The target is a PAS fold-3 domain-containing protein from Hyphomicrobiales.

Target sequence: MKPDGAVFMTSATEHGRNMHMRYPPIDGFWTWDIKRDRVYGDANLSDYFGLTLDEFSHGASLERWMQSIDRDDRPRVRLAIRKAIERRSGFREVYRVRSEKMGLRKILAVGQCYVDEVGEAALYPGWFVDLTKDAACEEQALREIHNHVGQAKDIAQAIGHDMLSYLLDNIEEEVEQRLDGRLRRRRSS

Starting minibinder: MRRRYLKIFLKELEEGSEEQKAKPAQSLVAAVKAGFIDIDPGDPTADKLIEALEDLAQATKDPERRRIYADAAQFLRSLKEEQERRRRRR

Backbone model:
Amino acid sequence: MKPDGAVFMTSATEHGRNMHMRYPPIDGFWTWDIKRDRVYGDANLSDYFGLTLDEFSHGASLERWMQSIDRDDRPRVRLAIRKAIERRSGFREVYRVRSEKMGLRKILAVGQCYVDEVGEAALYPGWFVDLTKDAACEEQALREIHNHVGQAKDIAQAIGHDMLSYLLDNIEEEVEQRLDGRLRRRRSS
Amino acid sequence: MRRRYLKIFLKELEEGSEEQKAKPAQSLVAAVKAGFIDIDPGDPTADKLIEALEDLAQATKDPERRRIYADAAQFLRSLKEEQERRRRRR
Repeated sequence: MKPDGAVFMTSATEHGRNMHMRYPPIDGFWTWDIKRDRVYGDANLSDYFGLTLDEFSHGASLERWMQSIDRDDRPRVRLAIRKAIERRSGFREVYRVRSEKMGLRKILAVGQCYVDEVGEAALYPGWFVDLTKDAACEEQALREIHNHVGQAKDIAQAIGHDMLSYLLDNIEEEVEQRLDGRLRRRRSS
Repeated sequence: MRRRYLKIFLKELEEGSEEQKAKPAQSLVAAVKAGFIDIDPGDPTADKLIEALEDLAQATKDPERRRIYADAAQFLRSLKEEQERRRRRR
């Protein structure tokens, strides 16, 4: 007989779960020298953010890094960075970056603020994970859920079960909102 | 000098609960991989960082944090060895 379908799907599900892992495999690294306003990164980060060799070698301002971020994500990311500095706290945001080499990529970016000896914000190292495969996997799963909920709703309506019809309609609306939000973010890219 | 930042990470790795130490371990690796901080072969702070990470990897009960500490320690040790070889060849 065929193997358990759960085993066959496990590797795709594990791959698509990077957004929710505490410590997913890291795709690239940065460090922000806050006082000098210079962001340094490894080669992968440079590729994702579309840095020139000169920018990679000397670091780039935070504003230059913001310009590689998808226009629709910039206000939210800018606010999150400002709050992280003010609070001397961690940063954890999902946003899209674009470069000629990598195209449009959805990343999870994580960082932490460190202070100097007098307590002033000085250093902001961090890392990122490319979630582009995870987003497609989540979109496909939401589409499957939507299909099953729609079928269940049709059955509940056919038997006249008002409470089940009401609950399933609310679930369908929630899934539709999540799918619509994901499509808008992808099209804005 | 950027190397004083190594002592900040050492403090973070030595103080507080083990649960809170994966972030400074990843932050240290990020600062080194981003090219912001170098590891000198003779720097005793670098040796203490590597030892602290190895101790954390052995002590933690969380497999994900164990991997983070072990990988960080291995990375720093390999980098230190590579830089020592470059100095001898110059």

Nothing here is measured: every structure and every effect on binding is a computed prediction.

## Candidate 1: I8W

After I8W, predicted binding deteriorates sharply. The binder's I8, in helix 1, only grazes target Y114 and V115, and with tryptophan there, no reliable pose emerges. A light contact may not mean room for a double ring. The starting design remains the current lead.

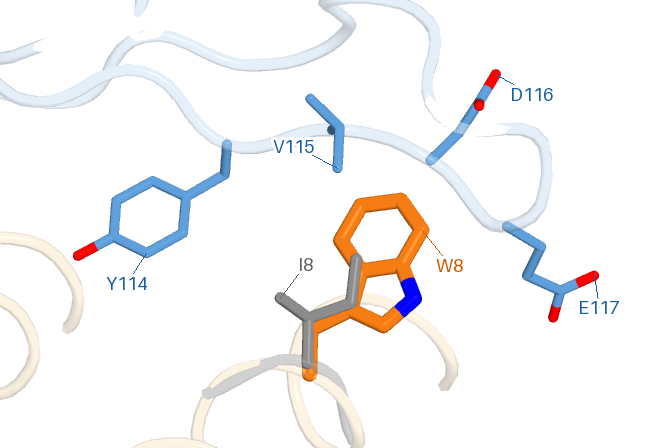
I8W is overlaid on the earlier pose near target Y114, V115, D116 and E117, with the old side chain gray, the new one orange and target residues blue. Only one of the repeated predictions is pictured each time, with dashes for its possible hydrogen bonds; the description keeps to bonds found in a majority of the models.

## Candidate 2: D62Y

The computed effect of D62Y is strongly unfavorable for binding. This loop aspartate forms a salt bridge with target R22. Tyrosine cannot supply the negative charge, which may be why the binder no longer finds a convincing placement.

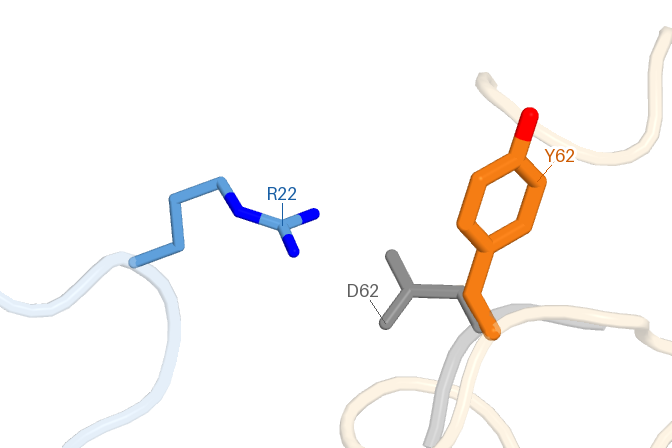
D62Y is overlaid on the earlier pose beside target R22.

## Candidate 3: R2W

For R2W, the predicted change in binding is a large decrease. The binder's R2, in helix 1, hydrogen-bonds to target Y40. A rigid indole is probably a poor stand-in for that flexible, charged side chain, though the new pose is too uncertain to read.

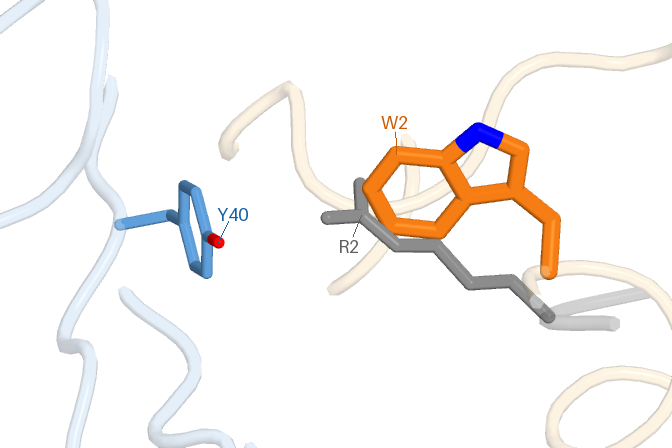
R2W is shown with target Y40.

## Candidate 4: I8V and K23Y

The binder bearing I8V and K23Y is expected to stick far worse than the current lead. Both original residues make glancing contacts, I8 with target Y114 and V115, and the loop's K23 with target Q112 and Y114. With no dependable pose for the pair, we cannot tell whether the shorter valine or the bulky tyrosine is responsible.

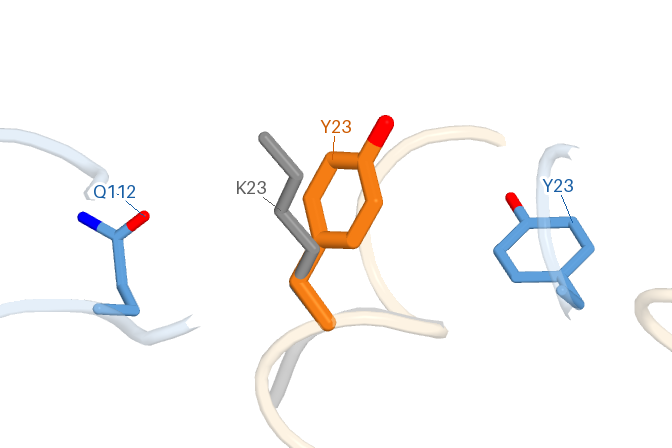
K23Y is overlaid on the earlier pose near target Y23 and Q112.

## Candidate 5: K33L and R65Y

Consider K33L with R65Y, which greatly worsens modelled binding. In helix 2, the binder's K33 lies against target F29. In helix 4, its R65 rests on target Y23, close to the like charge of target R22. Leucine beside a ring and one less positive charge both sound sensible, yet the pose becomes unreliable, and the old contacts do not explain why.

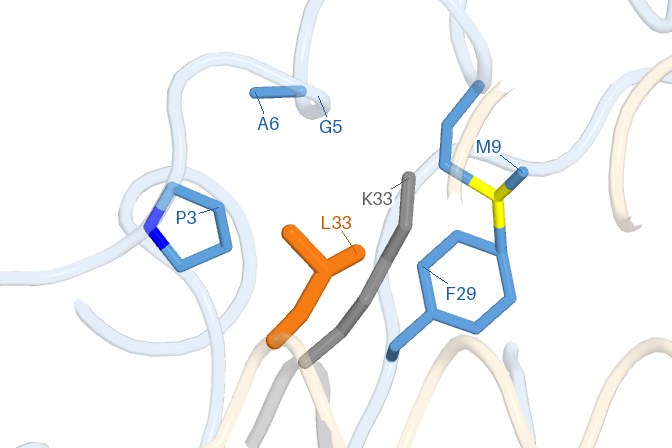
K33L is shown with target F29, M9 and nearby residues.

## Candidate 6: F9Y

Predicted binding deteriorates steeply after F9Y. The helix 1 ring still touches target Y114 and L123, but the binder shifts. Its R4 gains a salt bridge to target D33, while its S27 loses both packing and a hydrogen bond with target Y114, and its K33 leaves target F29. Accommodating one extra hydroxyl seems to cost helix 2 some of its grip.

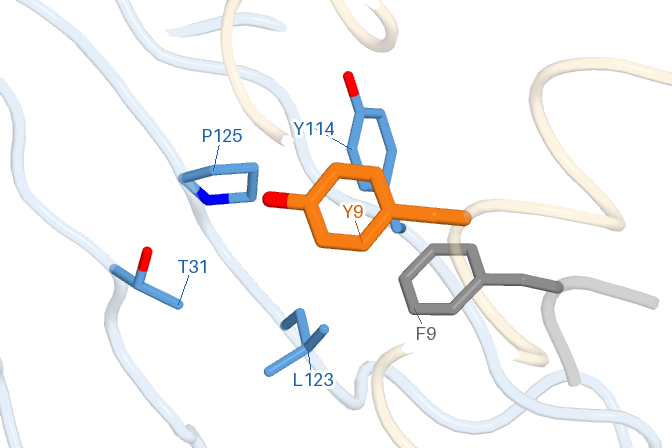
F9Y is shown among target T31, Y114, L123 and P125.

## Candidate 7: K23N and R65A

Together, K23N and R65A have a favorable predicted effect on binding. The binder's N23 just brushes target Y114, and its I8 now settles against that ring. Alanine at binder position 65 gives up steady contact with target Y23 but removes the positive charge near target R22. Relief of repulsion is plausible, although candidate 5 also removes that charge and fares badly, so size or the accompanying substitution may matter too. Neither change is tested alone, and both go forward in the current lead.

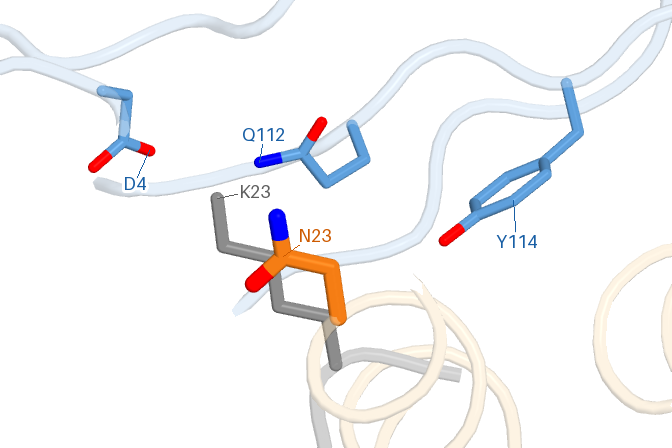
K23N is shown with target D4, Q112 and Y114.

## Candidate 8: N23Y and F36Y

For N23Y with F36Y, computed binding shows a large decrease. The binder's loop residue F36 nestles among target T31, D33, Y40 and L123, where a hydroxyl may be hard to accommodate. Tyrosine at binder position 23, replacing a light touch on target Y114, also appears in candidate 4. Either could be at fault, and there is no trustworthy pose to inspect.

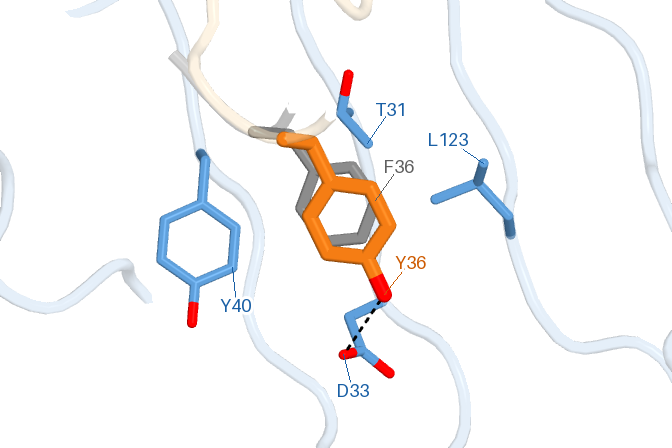
F36Y is shown among target T31, D33, Y40 and L123.

## Candidate 9: A34T

The binder bearing A34T is predicted to stick better than the current lead. In helix 2, alanine touches target F29 and W30. Threonine keeps both, reaches target T31, Y40 and G41, and hydrogen-bonds to T31. Its methyl and hydroxyl appear to suit this mixed aromatic and polar stretch of sheet. The pose also shifts, bringing binder R4 against the target loop from V115 to E117, while binder F9 leaves target L123. We carry A34T forward.

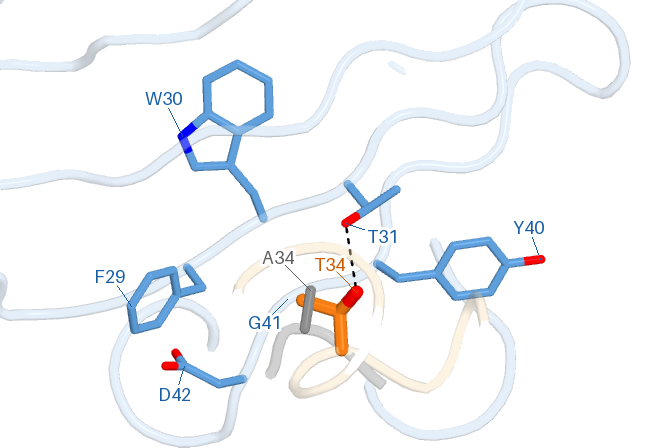
A34T is shown with target F29, W30, T31, Y40 and G41.

## Candidate 10: I68M

Now consider I68M, which improves modelled binding. Both side chains reach from helix 4 to target Y23, but flexible, unbranched methionine may fit the ring more closely, and sulfur often pairs well with aromatics. Elsewhere, binder A30 gains contact with target P125, and binder R4 loses a salt bridge to target E117. I68M joins the current lead.

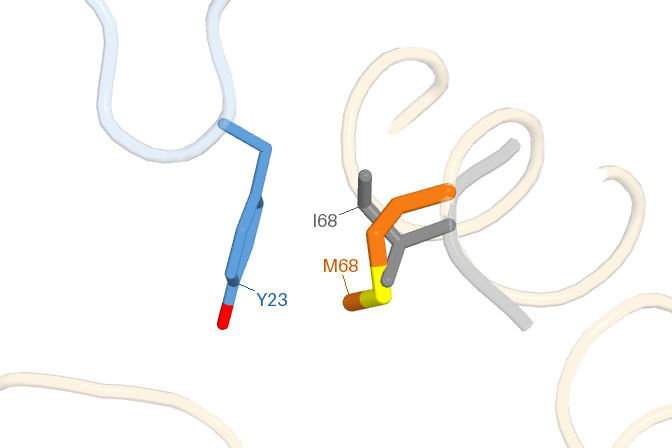
I68M is shown beside target Y23.

## Candidate 11: F75Y

After F75Y, predicted binding remains comparable. Neither ring at this helix 4 position makes lasting contact with the target, so the hydroxyl presumably has little to offer the interface. The current lead keeps F75.

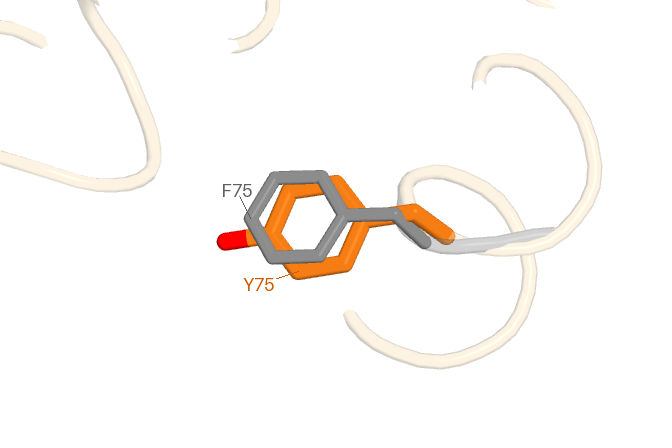
F75Y is shown with no target residue close enough to draw.

## Candidate 12: R2W and D62K

Combining R2W and D62K is strongly unfavorable for computed binding. By now, binder R2 only skims target D33, and binder D62 only skims target Y23. Neither replacement holds a contact, and the binder's Q20, K21 and A22 lose their packing against target Q112, G90 and G111, respectively. The damage therefore looks indirect, perhaps passing through the binder's own shape, and we cannot assign it to either substitution.

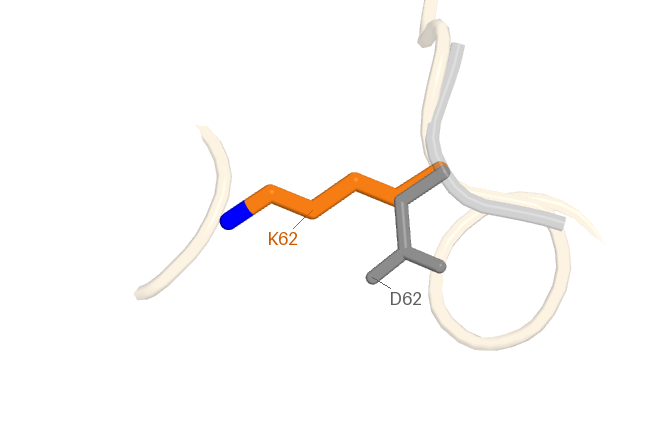
D62K is shown with the old binder overlaid on the new pose and no target residue near enough to draw.

## Candidate 13: Y5F

For Y5F, there is essentially no predicted change in binding. Either helix 1 ring sits against target Y114 and L123, which suggests that the ring matters more than its hydroxyl. Binder R4 loses a hydrogen bond to the backbone of target D116 at no evident net cost. The current lead keeps Y5.

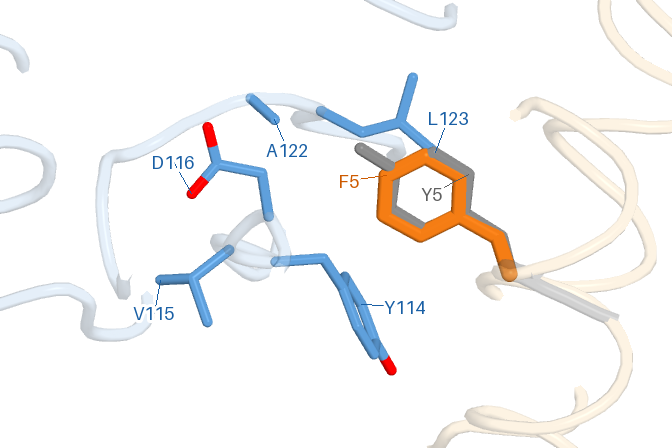
Y5F is shown with target Y114, D116, L123 and their neighbors.

## Candidate 14: F9L and A30S

The binder bearing F9L and A30S is expected to stick worse than the current lead. Leucine in helix 1 still meets target Y114. Serine in helix 2 keeps alanine's contacts with target F29 and T31, but trades packing against target P125 for a hydrogen bond to the backbone of target G126. Binder E12 and E64 also lose packing against target Y114 and Y23, respectively. New contacts, including a salt bridge from binder D62 to target R22, apparently fail to compensate, though we cannot separate the two substitutions.

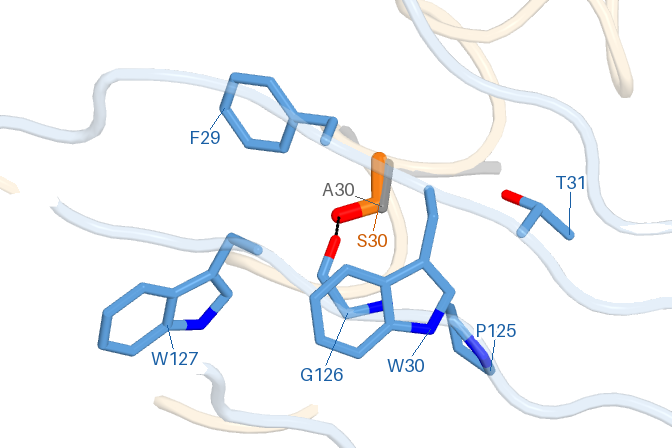
A30S is shown among target F29, T31, P125 and G126.

## Candidate 15: A22E

Consider A22E, which leaves modelled binding about where it is. The loop alanine touches target G111. Glutamate instead forms salt bridges with target R22 and R92, lies against target V110, and hydrogen-bonds through its backbone to target Q112. Meanwhile, binder E12 and Q20 lose packing. Those losses, with the cost of stripping water from a charge, may cancel the gains. The current lead keeps A22.

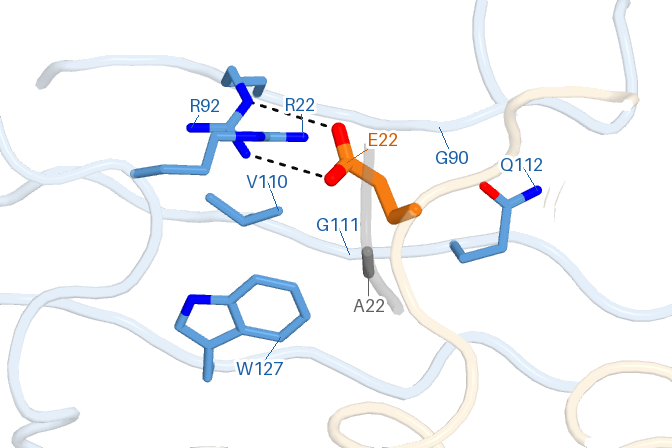
A22E is shown with target R22, R92, V110, G111 and Q112.

## Candidate 16: Q20R

After Q20R, predicted binding deteriorates severely. This loop position touches target Q112 either way, and the binder even gains some packing elsewhere. However, its R4 loses hydrogen bonds to the backbone of target V115 and D116, along with packing against D116. The longer, charged side chain may disturb how helix 1 sits, but the local contact does not tell us how.

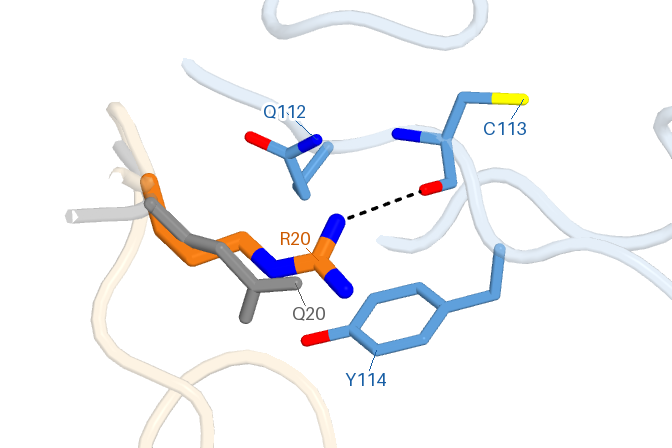
Q20R is shown with target Q112, C113 and Y114.

## The resulting design

The best design overall is candidate 10, which carries K23N, A34T, R65A and I68M. It is predicted to bind far better than the starting design, with a confidently modelled interface.

Final sequence: MRRRYLKIFLKELEEGSEEQKANPAQSLVAAVKTGFIDIDPGDPTADKLIEALEDLAQATKDPEARRMYADAAQFLRSLKEEQERRRRRR

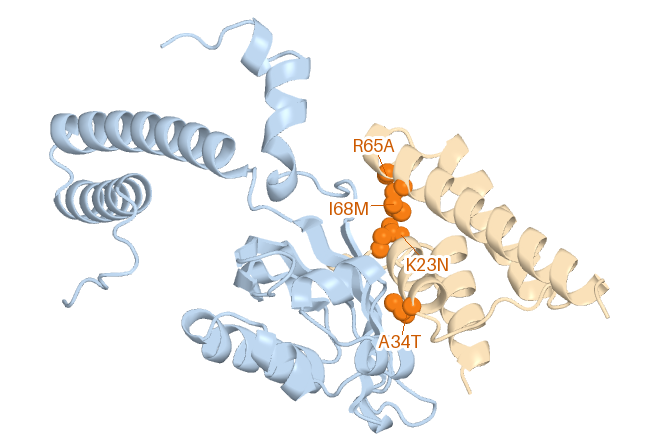
The whole final complex shows the target in pale blue, the binder in pale orange and the substituted side chains as orange spheres.

## What this target wants from a binder

The predictions favor compact side chains where helix 2 crosses the target's sheet: binder S27 hydrogen-bonding to target Y114, binder A30 against target F29 and P125, and binder T34 combining packing with a hydrogen bond to target T31. Nearby, binder Q26 offers a polar partner to target W127.

Around these, they favor hydrophobic cover. The binder's Y5, I8 and F9 gather on target Y114, with phenylalanine also acceptable at position 5, and its F36 covers target Y40 and L123. Against target Y23, methionine is preferred to isoleucine at binder position 68. Binder N23 and A65, adopted as a pair, also touch that ring in the final model. At the edges, binder R4 holds the backbone of target V115 and D116, and binder residues 20 to 22 lie along the target's strands.

The predictions argue against tryptophan at binder positions 2 and 8, tyrosine at 9 and 62, and arginine at 20. Tyrosine at 23, 36 or 65 is suspect only from paired substitutions, as are K33L, D62K, F9L and A30S. Extra salt bridges do not guarantee a gain; what the predictions favor is a modest change that improves local fit while preserving most of the surrounding contacts.